The target is adenosylcobinamide kinase.

Target sequence: MIMIIGGAYQGKLAFAKKIYPDVTWADGAVCTEEELYSCEGIYHFHQYIERKIKEGEPIDDLAEELIRKNPELILITDEIGYGIVPVDRMEREYREQTGRVCTRLAAYSEKVYRVMCGIGQVIKEV

Starting nanobody binder, numbered sequentially along its chain: QVQLQESGGGLVQAGGSLRVSCAASGRILSSNASAWFRQAPGKEREFLAAMRLSGRTEYGDSVRGRFTISRDYAKNSVDLQLDGLRPEDTAVYYCAARLYGDDIDAEENWRYWGQGTQVTVSS

Backbone model:
């Protein structure tokens, strides 16, 4: 698994397309569960998690299921958790759950990039 | 419509070497993990080697140290170098691509397969 992380609007997808020009990308904002487990790459993964939480779907096993079913996925996500802690209960749950899933996936991933202002830096490589 | 095609099989004497190559129509080898398996007559397919998209390699115990998987970016191919060949290495050699399970040496976890190339090692 390969992860590409960074703040919103940092050019993560453009960076990913430059270094992996042959990968086809699913949109986490709208993709199905079937598409998640079959795609080569995904962007907006944090929005996939947000949709599942808002729909009341359990995501406790999401990281382990994804590792098991799509171990070679290239995953693009916003880093959630920078700035002021939200007062809204749903927003805190989203922040915590996204952080938990992404921490597990980063521990599994063989390479992690962080993108800032369109510039990618390798922050993990095994 | 993904098609994998193996080449480079043939007849070789024991102790010899051979290089088999896997090519694909389109982008499957440059956007996914790849593997080599083999099947001798009347036997199950045996895992030989895999290359993850990251470039990390894994080998089956029976071929570790004798076989080497590599990617040729110029040819857009995934190759298997077969060294120290023995008559027991006689089989059809298959390329696979797209790992979608957690057991890399399980043939059912690979989506795309080539037709195979025959390798025959004479004593």
């Amino acid at each position: 698994m390969i992860m590409i992380i960074g703040g919103a609007y940092q050019g993560k997808l453009a960076f990913a397309k430059k270094i992996y020009p042959d990968v086809t990308w699913a949109d986490g904002a709208v993709c199905t569960e079937e598409e998640l487990y079959s795609c080569e790459g995904i962007y907006h993964f944090h929005q996939y998690i947000e949709r599942k939480i808002k729909e009341g779907e359990p995501i406790d096993d999401l990281a382990e299921e994804l590792i098991r079913k799509n171990p070679e996925l290239i995953l693009i996500t916003d880093e959630i958790g920078y700035g002021i802690v939200p007062v809204d209960r749903m927003e805190r749950e989203y922040r915590e759950q996204t952080g938990r899933v992404c921490t597990r996936l980063a521990a599994y991933s063989e390479k992690v990039y962080r993108v800032m202002c369109g510039i990618g830096q390798v922050i993990k490589e095994v | 419509q993904v098609q994998l095609q193996e080449s480079g099989g043939g007849l070789v004497q024991a102790g010899g070497s051979l290089r088999v190559s896997c090519a694909a129509s389109g982008r499957i080898l440059s956007s996914n993990a790849s593997a080599w398996f083999r099947q001798a007559p009347g036997k199950e397919r045996e895992f030989l080697a895999a290359m993850r998209l990251s470039g990390r390699t894994e080998y089956g115990d029976s071929v570790r140290g004798r076989f080497t998987i590599s990617r040729d970016y110029a040819k857009n191919s995934v190759d298997l170098q077969l060294d120290g060949l023995r008559p027991e290495d006689t089989a059809v050699y298959y390329c696979a691509a797209r790992l979608y399970g957690d057991d890399i040496d399980a043939e059912e976890n690979w989506r795309y397969w080539g037709q195979g190339t025959q390798v025959t090692v004479s004593s």

All structures and binding effects here are predictions, since none of these binders has been made or tested.

## Step 1

How does the starting binder fare with glutamine in place of Arg27 and asparagine in place of Leu99?

Prediction: A loss, so the starting design stays. Arg27 in CDR1 hydrogen-bonds to the backbone of target Asp22, and Leu99 in CDR3 rests against target Pro71 and Glu72. The variant cannot be placed reliably, and neither replacement can be blamed alone.

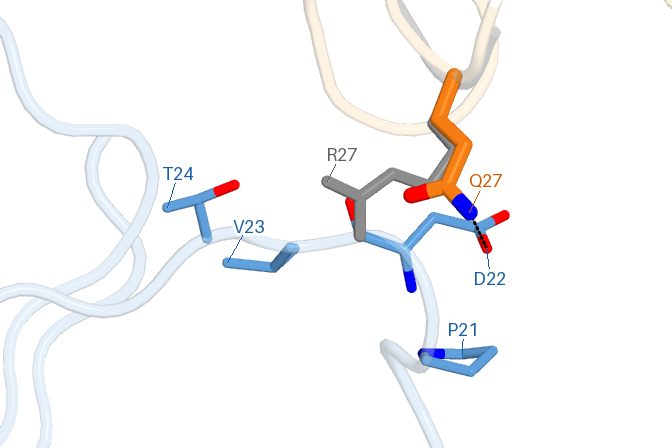
Glutamine (orange) in place of Arg27 (gray), near target Pro21 and Asp22 (blue). In every panel, a dashed line is a polar contact in that particular model; only those that persist from model to model count as bonds in the text.

## Step 2

What does asparagine in place of binder Arg52 do?

Prediction: It brings a loss and is dropped. This CDR2 arginine forms salt bridges with target Glu72 and Glu110. The variant's position is uncertain, but the missing positive charge probably matters.

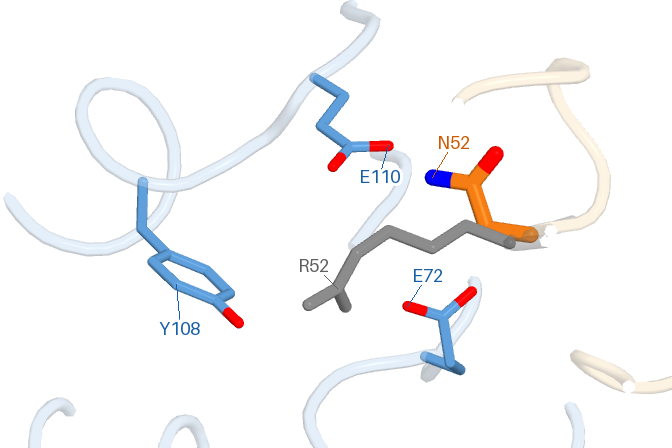
Asparagine in place of Arg52, near target Glu72 and Glu110.

## Step 3

What follows from threonine in place of binder Gly101?

Prediction: A loss, leaving the starting design ahead. Gly101 in CDR3 only grazes target Arg68, Lys69 and Pro71. With no dependable model of the variant, contacts do not explain the result.

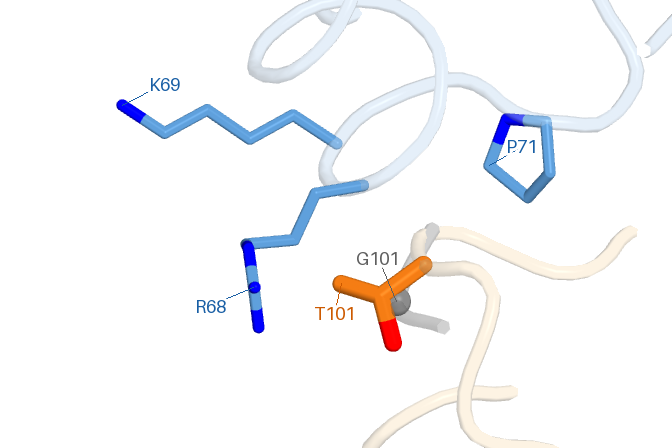
Threonine in place of Gly101, near target Arg68, Lys69 and Pro71.

## Step 4

How does arginine in place of binder Asn32 fare?

Prediction: A gain, making this the best design so far. Asn32 in CDR1 hydrogen-bonds to target Glu40. Arginine forms a salt bridge with it, bonds to the backbone of target Glu40 and Glu72, and lies against Glu72 and Ile74. Its reach and charge probably suit this acidic patch. The binder also shifts, and its Ser30 loses a hydrogen bond to target Asp22.

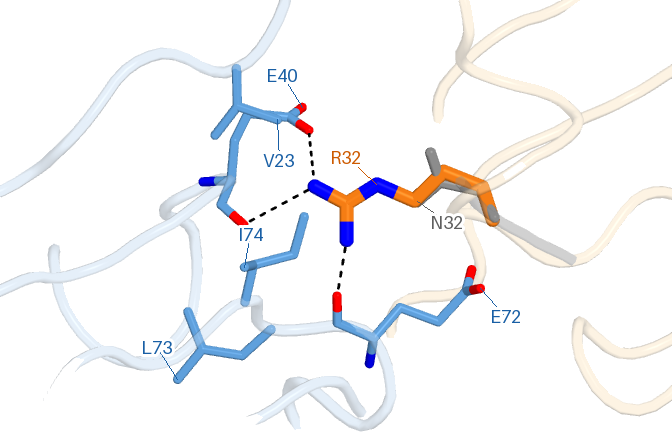
Arginine in place of Asn32, near target Glu40, Glu72 and Ile74.

## Step 5

With Arg32 carried forward, what does threonine in place of binder Gly101 do?

Prediction: The loss is large, so glycine stays. It still only brushes the target, and the variant has no reliable placement. The loop may need glycine's small size or backbone freedom.

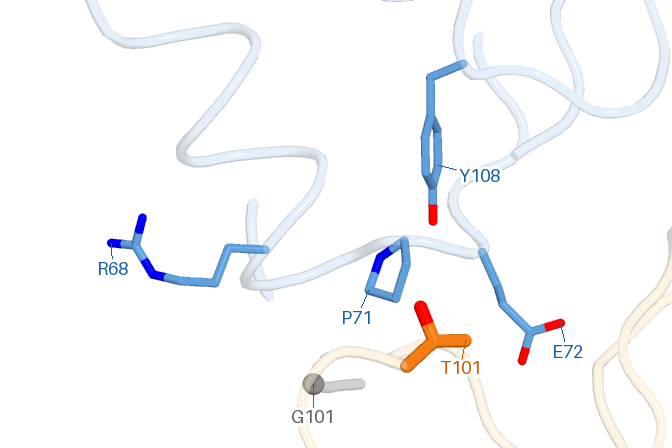
Threonine in place of Gly101, near target Arg68 and Pro71.

## Step 6

What about aspartate in place of binder Gly101?

Prediction: A large loss, also discarded. Although target Arg68 and Lys69 offer positive charge nearby, no convincing complex emerges. This again suggests a need for glycine itself.

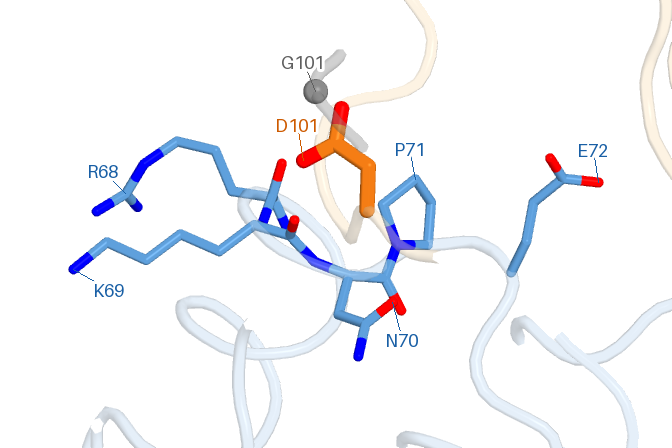
Aspartate in place of Gly101, near target Arg68 and Lys69.

## Step 7

What happens with tyrosine in place of binder Arg32?

Prediction: A large loss results, so arginine stays. The variant's contacts are uncertain, but a neutral ring cannot reproduce the salt bridge to target Glu40, a likely reason.

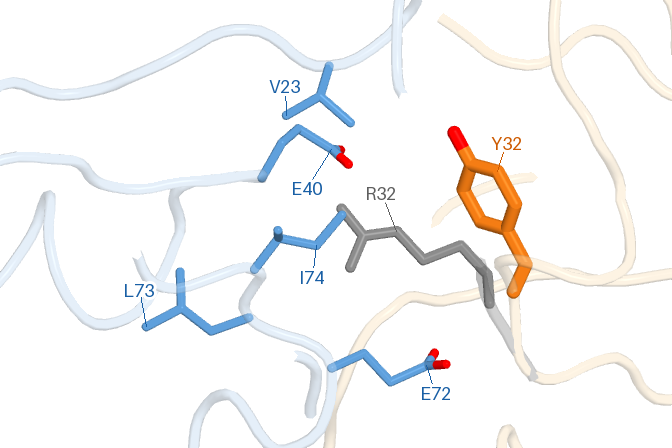
Tyrosine in place of Arg32, near target Glu40 and Glu72.

## Step 8

How does aspartate in place of binder Tyr100 fare?

Prediction: It causes a large loss and is dropped. Tyr100 in CDR3 touches target Ser38 and Asn70 and bonds to the Ser38 backbone. The variant cannot be positioned with confidence; negative charge near target Glu40 may be unfavorable.

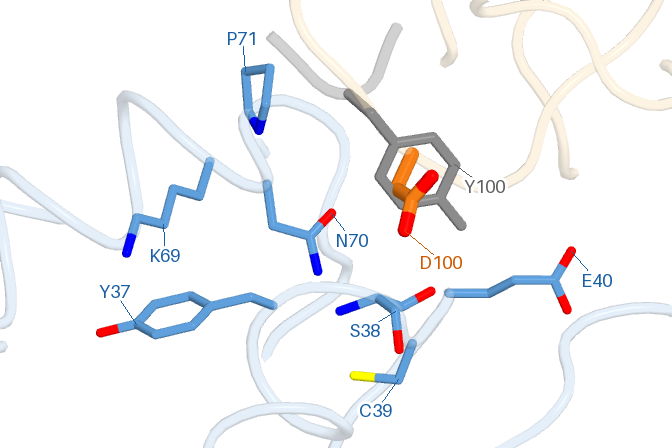
Aspartate in place of Tyr100, near target Ser38, Glu40 and Asn70.

## Step 9

What if the binder takes tyrosine in place of Arg32 and arginine in place of Leu53?

Prediction: A large loss, and neither is kept. Arg32 pairs with target Glu40, while Leu53 in CDR2 touches target Ile2 and Glu110. The new contacts are uncertain. Tyr32 alone already gives a large predicted loss, obscuring the effect of Arg53.

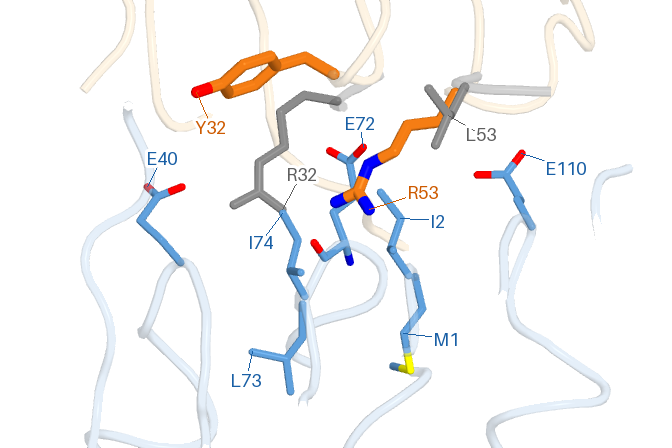
Tyrosine in place of Arg32 and arginine in place of Leu53, near target Ile2, Glu40 and Glu110.

## Step 10

What if the binder takes threonine in place of Tyr100 and glutamate in place of Asp102?

Prediction: Together they give a gain, and both enter the best design so far. Thr100 gives up tyrosine's contacts with target Ser38 and Asn70 and only skims the surface. Glu102 loses aspartate's backbone bond to target Arg68 but touches both Arg68 and Ile67. Elsewhere, binder Ser31 bonds to the backbone of target Pro21, and binder Arg32 switches its backbone partners from target Glu40 and Glu72 to Asp22. Neither replacement can be credited alone.

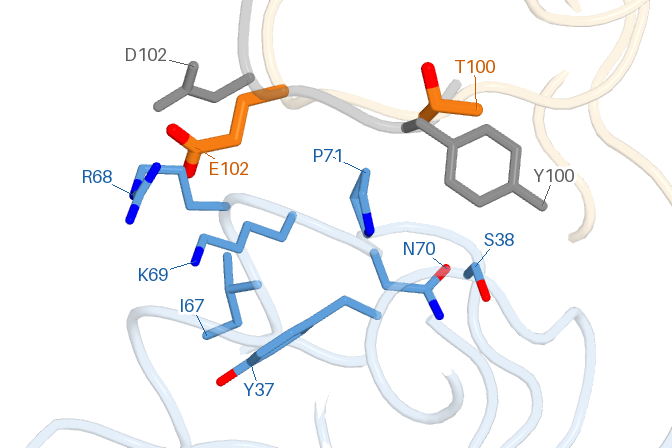
Threonine in place of Tyr100 and glutamate in place of Asp102, near target Ser38, Ile67 and Arg68.

## Step 11

What does proline in place of binder Glu102 do?

Prediction: The result is a large loss, so glutamate stays against target Ile67 and Arg68. The variant yields no trustworthy complex, perhaps because proline's rigid ring distorts CDR3.

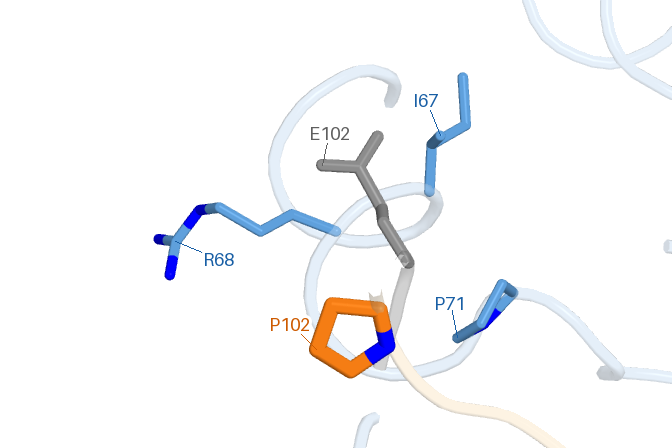
Proline in place of Glu102, near target Ile67 and Arg68.

## Step 12

How does tyrosine in place of binder Ser54 fare?

Prediction: A large loss, and serine stays. Serine in CDR2 hydrogen-bonds to target Glu110. Tyrosine touches target Glu110 and Lys111 without that bond, and binder Arg52 loses its salt bridge to Glu110. The bulky ring probably disrupts this polar network.

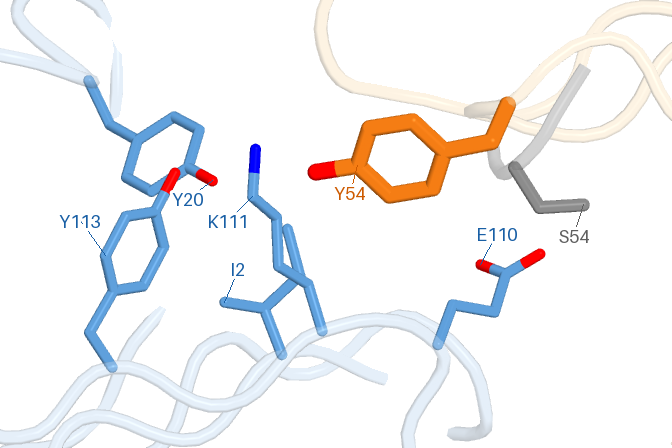
Tyrosine in place of Ser54, near target Glu110 and Lys111.

## Step 13

What if the binder takes threonine in place of Ile28 and arginine in place of Leu53?

Prediction: The pair gives a loss and is dropped. Ile28 in CDR1 grazes target Asp22, whereas threonine hydrogen-bonds to it. Arg53 keeps leucine's contacts with target Ile2, Tyr20 and Ile74 and adds bonds to the target backbone. Binder Arg27, however, lets go of target Pro21 and Asp22. These mixed changes do not clearly explain the outcome.

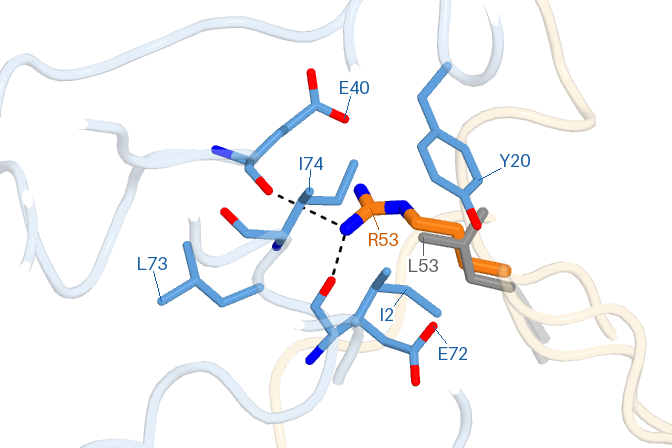
Arginine in place of Leu53, near target Ile2, Tyr20 and Ile74.

## Step 14

What follows from isoleucine in place of binder Ser31?

Prediction: A large loss, so serine remains. This CDR1 serine touches target Tyr20 and bonds to the Pro21 backbone. Isoleucine instead meets target Asp22, Val23 and Glu40 as the binder shifts, and binder Arg32 loses its bond to the Asp22 backbone. The site seems to favor a small hydrogen-bond donor.

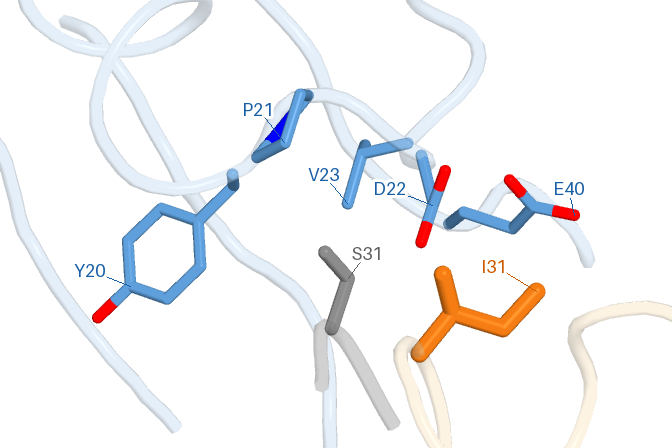
Isoleucine in place of Ser31, near target Tyr20, Pro21 and Val23.

## Step 15

What if the binder takes arginine in place of Leu53 and threonine in place of Gly101?

Prediction: The loss is large, and neither is kept. Leu53 sits against target Ile2, Tyr20 and Ile74, and Gly101 grazes target Arg68 and Pro71. The variant's placement is unresolved. Thr101 is suspect from earlier steps, but Arg53 may contribute.

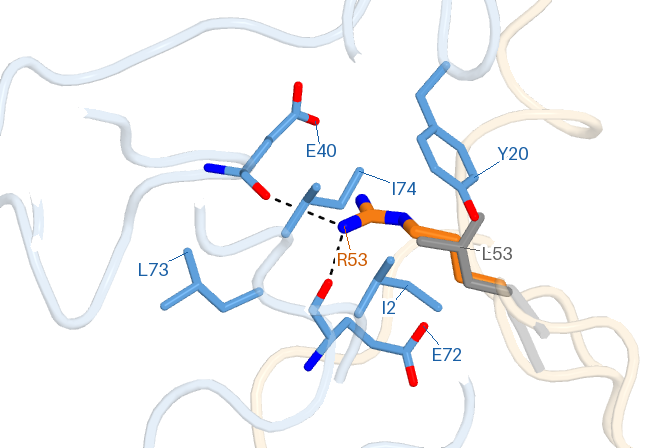
Arginine in place of Leu53, near target Ile2, Tyr20 and Ile74.

## Step 16

What does threonine in place of binder Ser31 do?

Prediction: It produces a large loss and is discarded. Threonine keeps a hydroxyl, yet trades serine's contacts with target Tyr20 and Pro21 for one with Val23. As with isoleucine, a branched side chain may fit poorly.

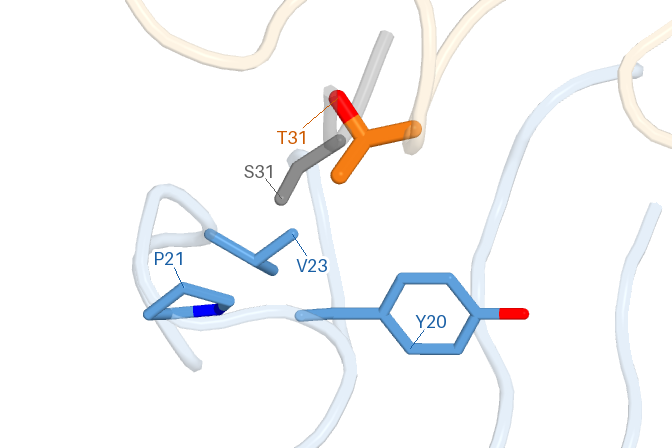
Threonine in place of Ser31, near target Tyr20, Pro21 and Val23.

## Step 17

What if the binder takes threonine in place of Arg27 and tryptophan in place of Leu53?

Prediction: A large loss, leaving the best design so far unchanged. Arg27 touches target Pro21 and bonds through its backbone to Asp22. No reliable complex emerges. Tryptophan may crowd leucine's hydrophobic patch, but the two effects cannot be separated.

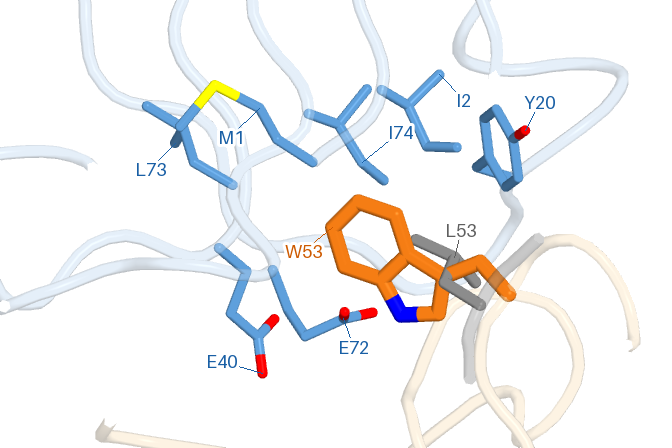
Tryptophan in place of Leu53, near target Ile2, Tyr20 and Ile74.

## Step 18

How does tyrosine in place of binder Arg27 fare?

Prediction: It brings a gain and is kept. Tyrosine hydrogen-bonds to target Glu40, while binder Ile28 takes over arginine's contacts with target Pro21 and Asp22. Binder Arg32 adds a salt bridge to Asp22. The benefit probably comes from this wider rearrangement of CDR1 contacts.

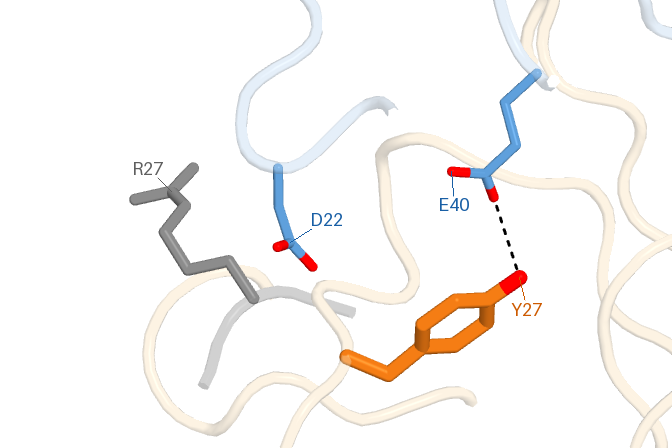
Tyrosine in place of Arg27, near target Asp22 and Glu40.

## What the predictions favor

The best design overall carries Tyr27, Arg32, Thr100 and Glu102, a large predicted gain over the start, with a confidently modelled interface.

Final sequence: QVQLQESGGGLVQAGGSLRVSCAASGYILSSRASAWFRQAPGKEREFLAAMRLSGRTEYGDSVRGRFTISRDYAKNSVDLQLDGLRPEDTAVYYCAARLTGEDIDAEENWRYWGQGTQVTVSS

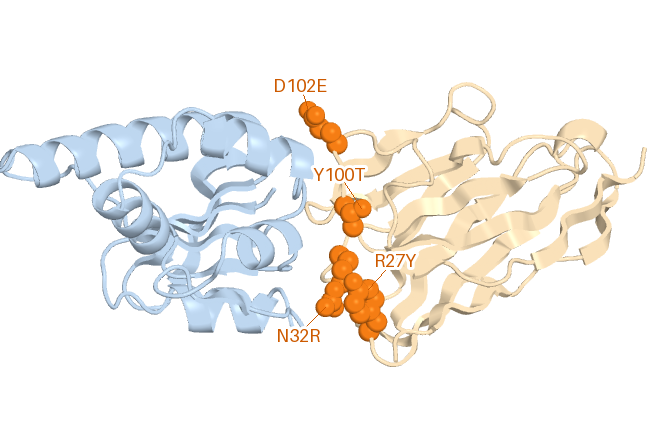
The final complex, with the target pale blue, the binder pale orange and side chains that differ from the start as orange spheres.

The predictions favor arginines facing the target's acidic residues: binder Arg32 against Asp22 and Glu40, binder Arg52 against Glu72 and Glu110, and binder Arg56 against Glu110. They also favor small hydrogen-bonding serines at binder positions 31 and 54, and tyrosine at 27 to reach target Glu40.

Binder Leu53 supplies hydrophobic contact with target Ile2, Tyr20 and Ile74. In CDR3, Arg98 bonds to the target backbone, Leu99 covers target Pro71, and Thr100 and Glu102 are favored as a pair.

In the binder, the predictions argue against removing the charge at 32 or 52, branching at 31, a bulky ring at 54, aspartate at 100, proline at 102, and threonine or aspartate in place of Gly101.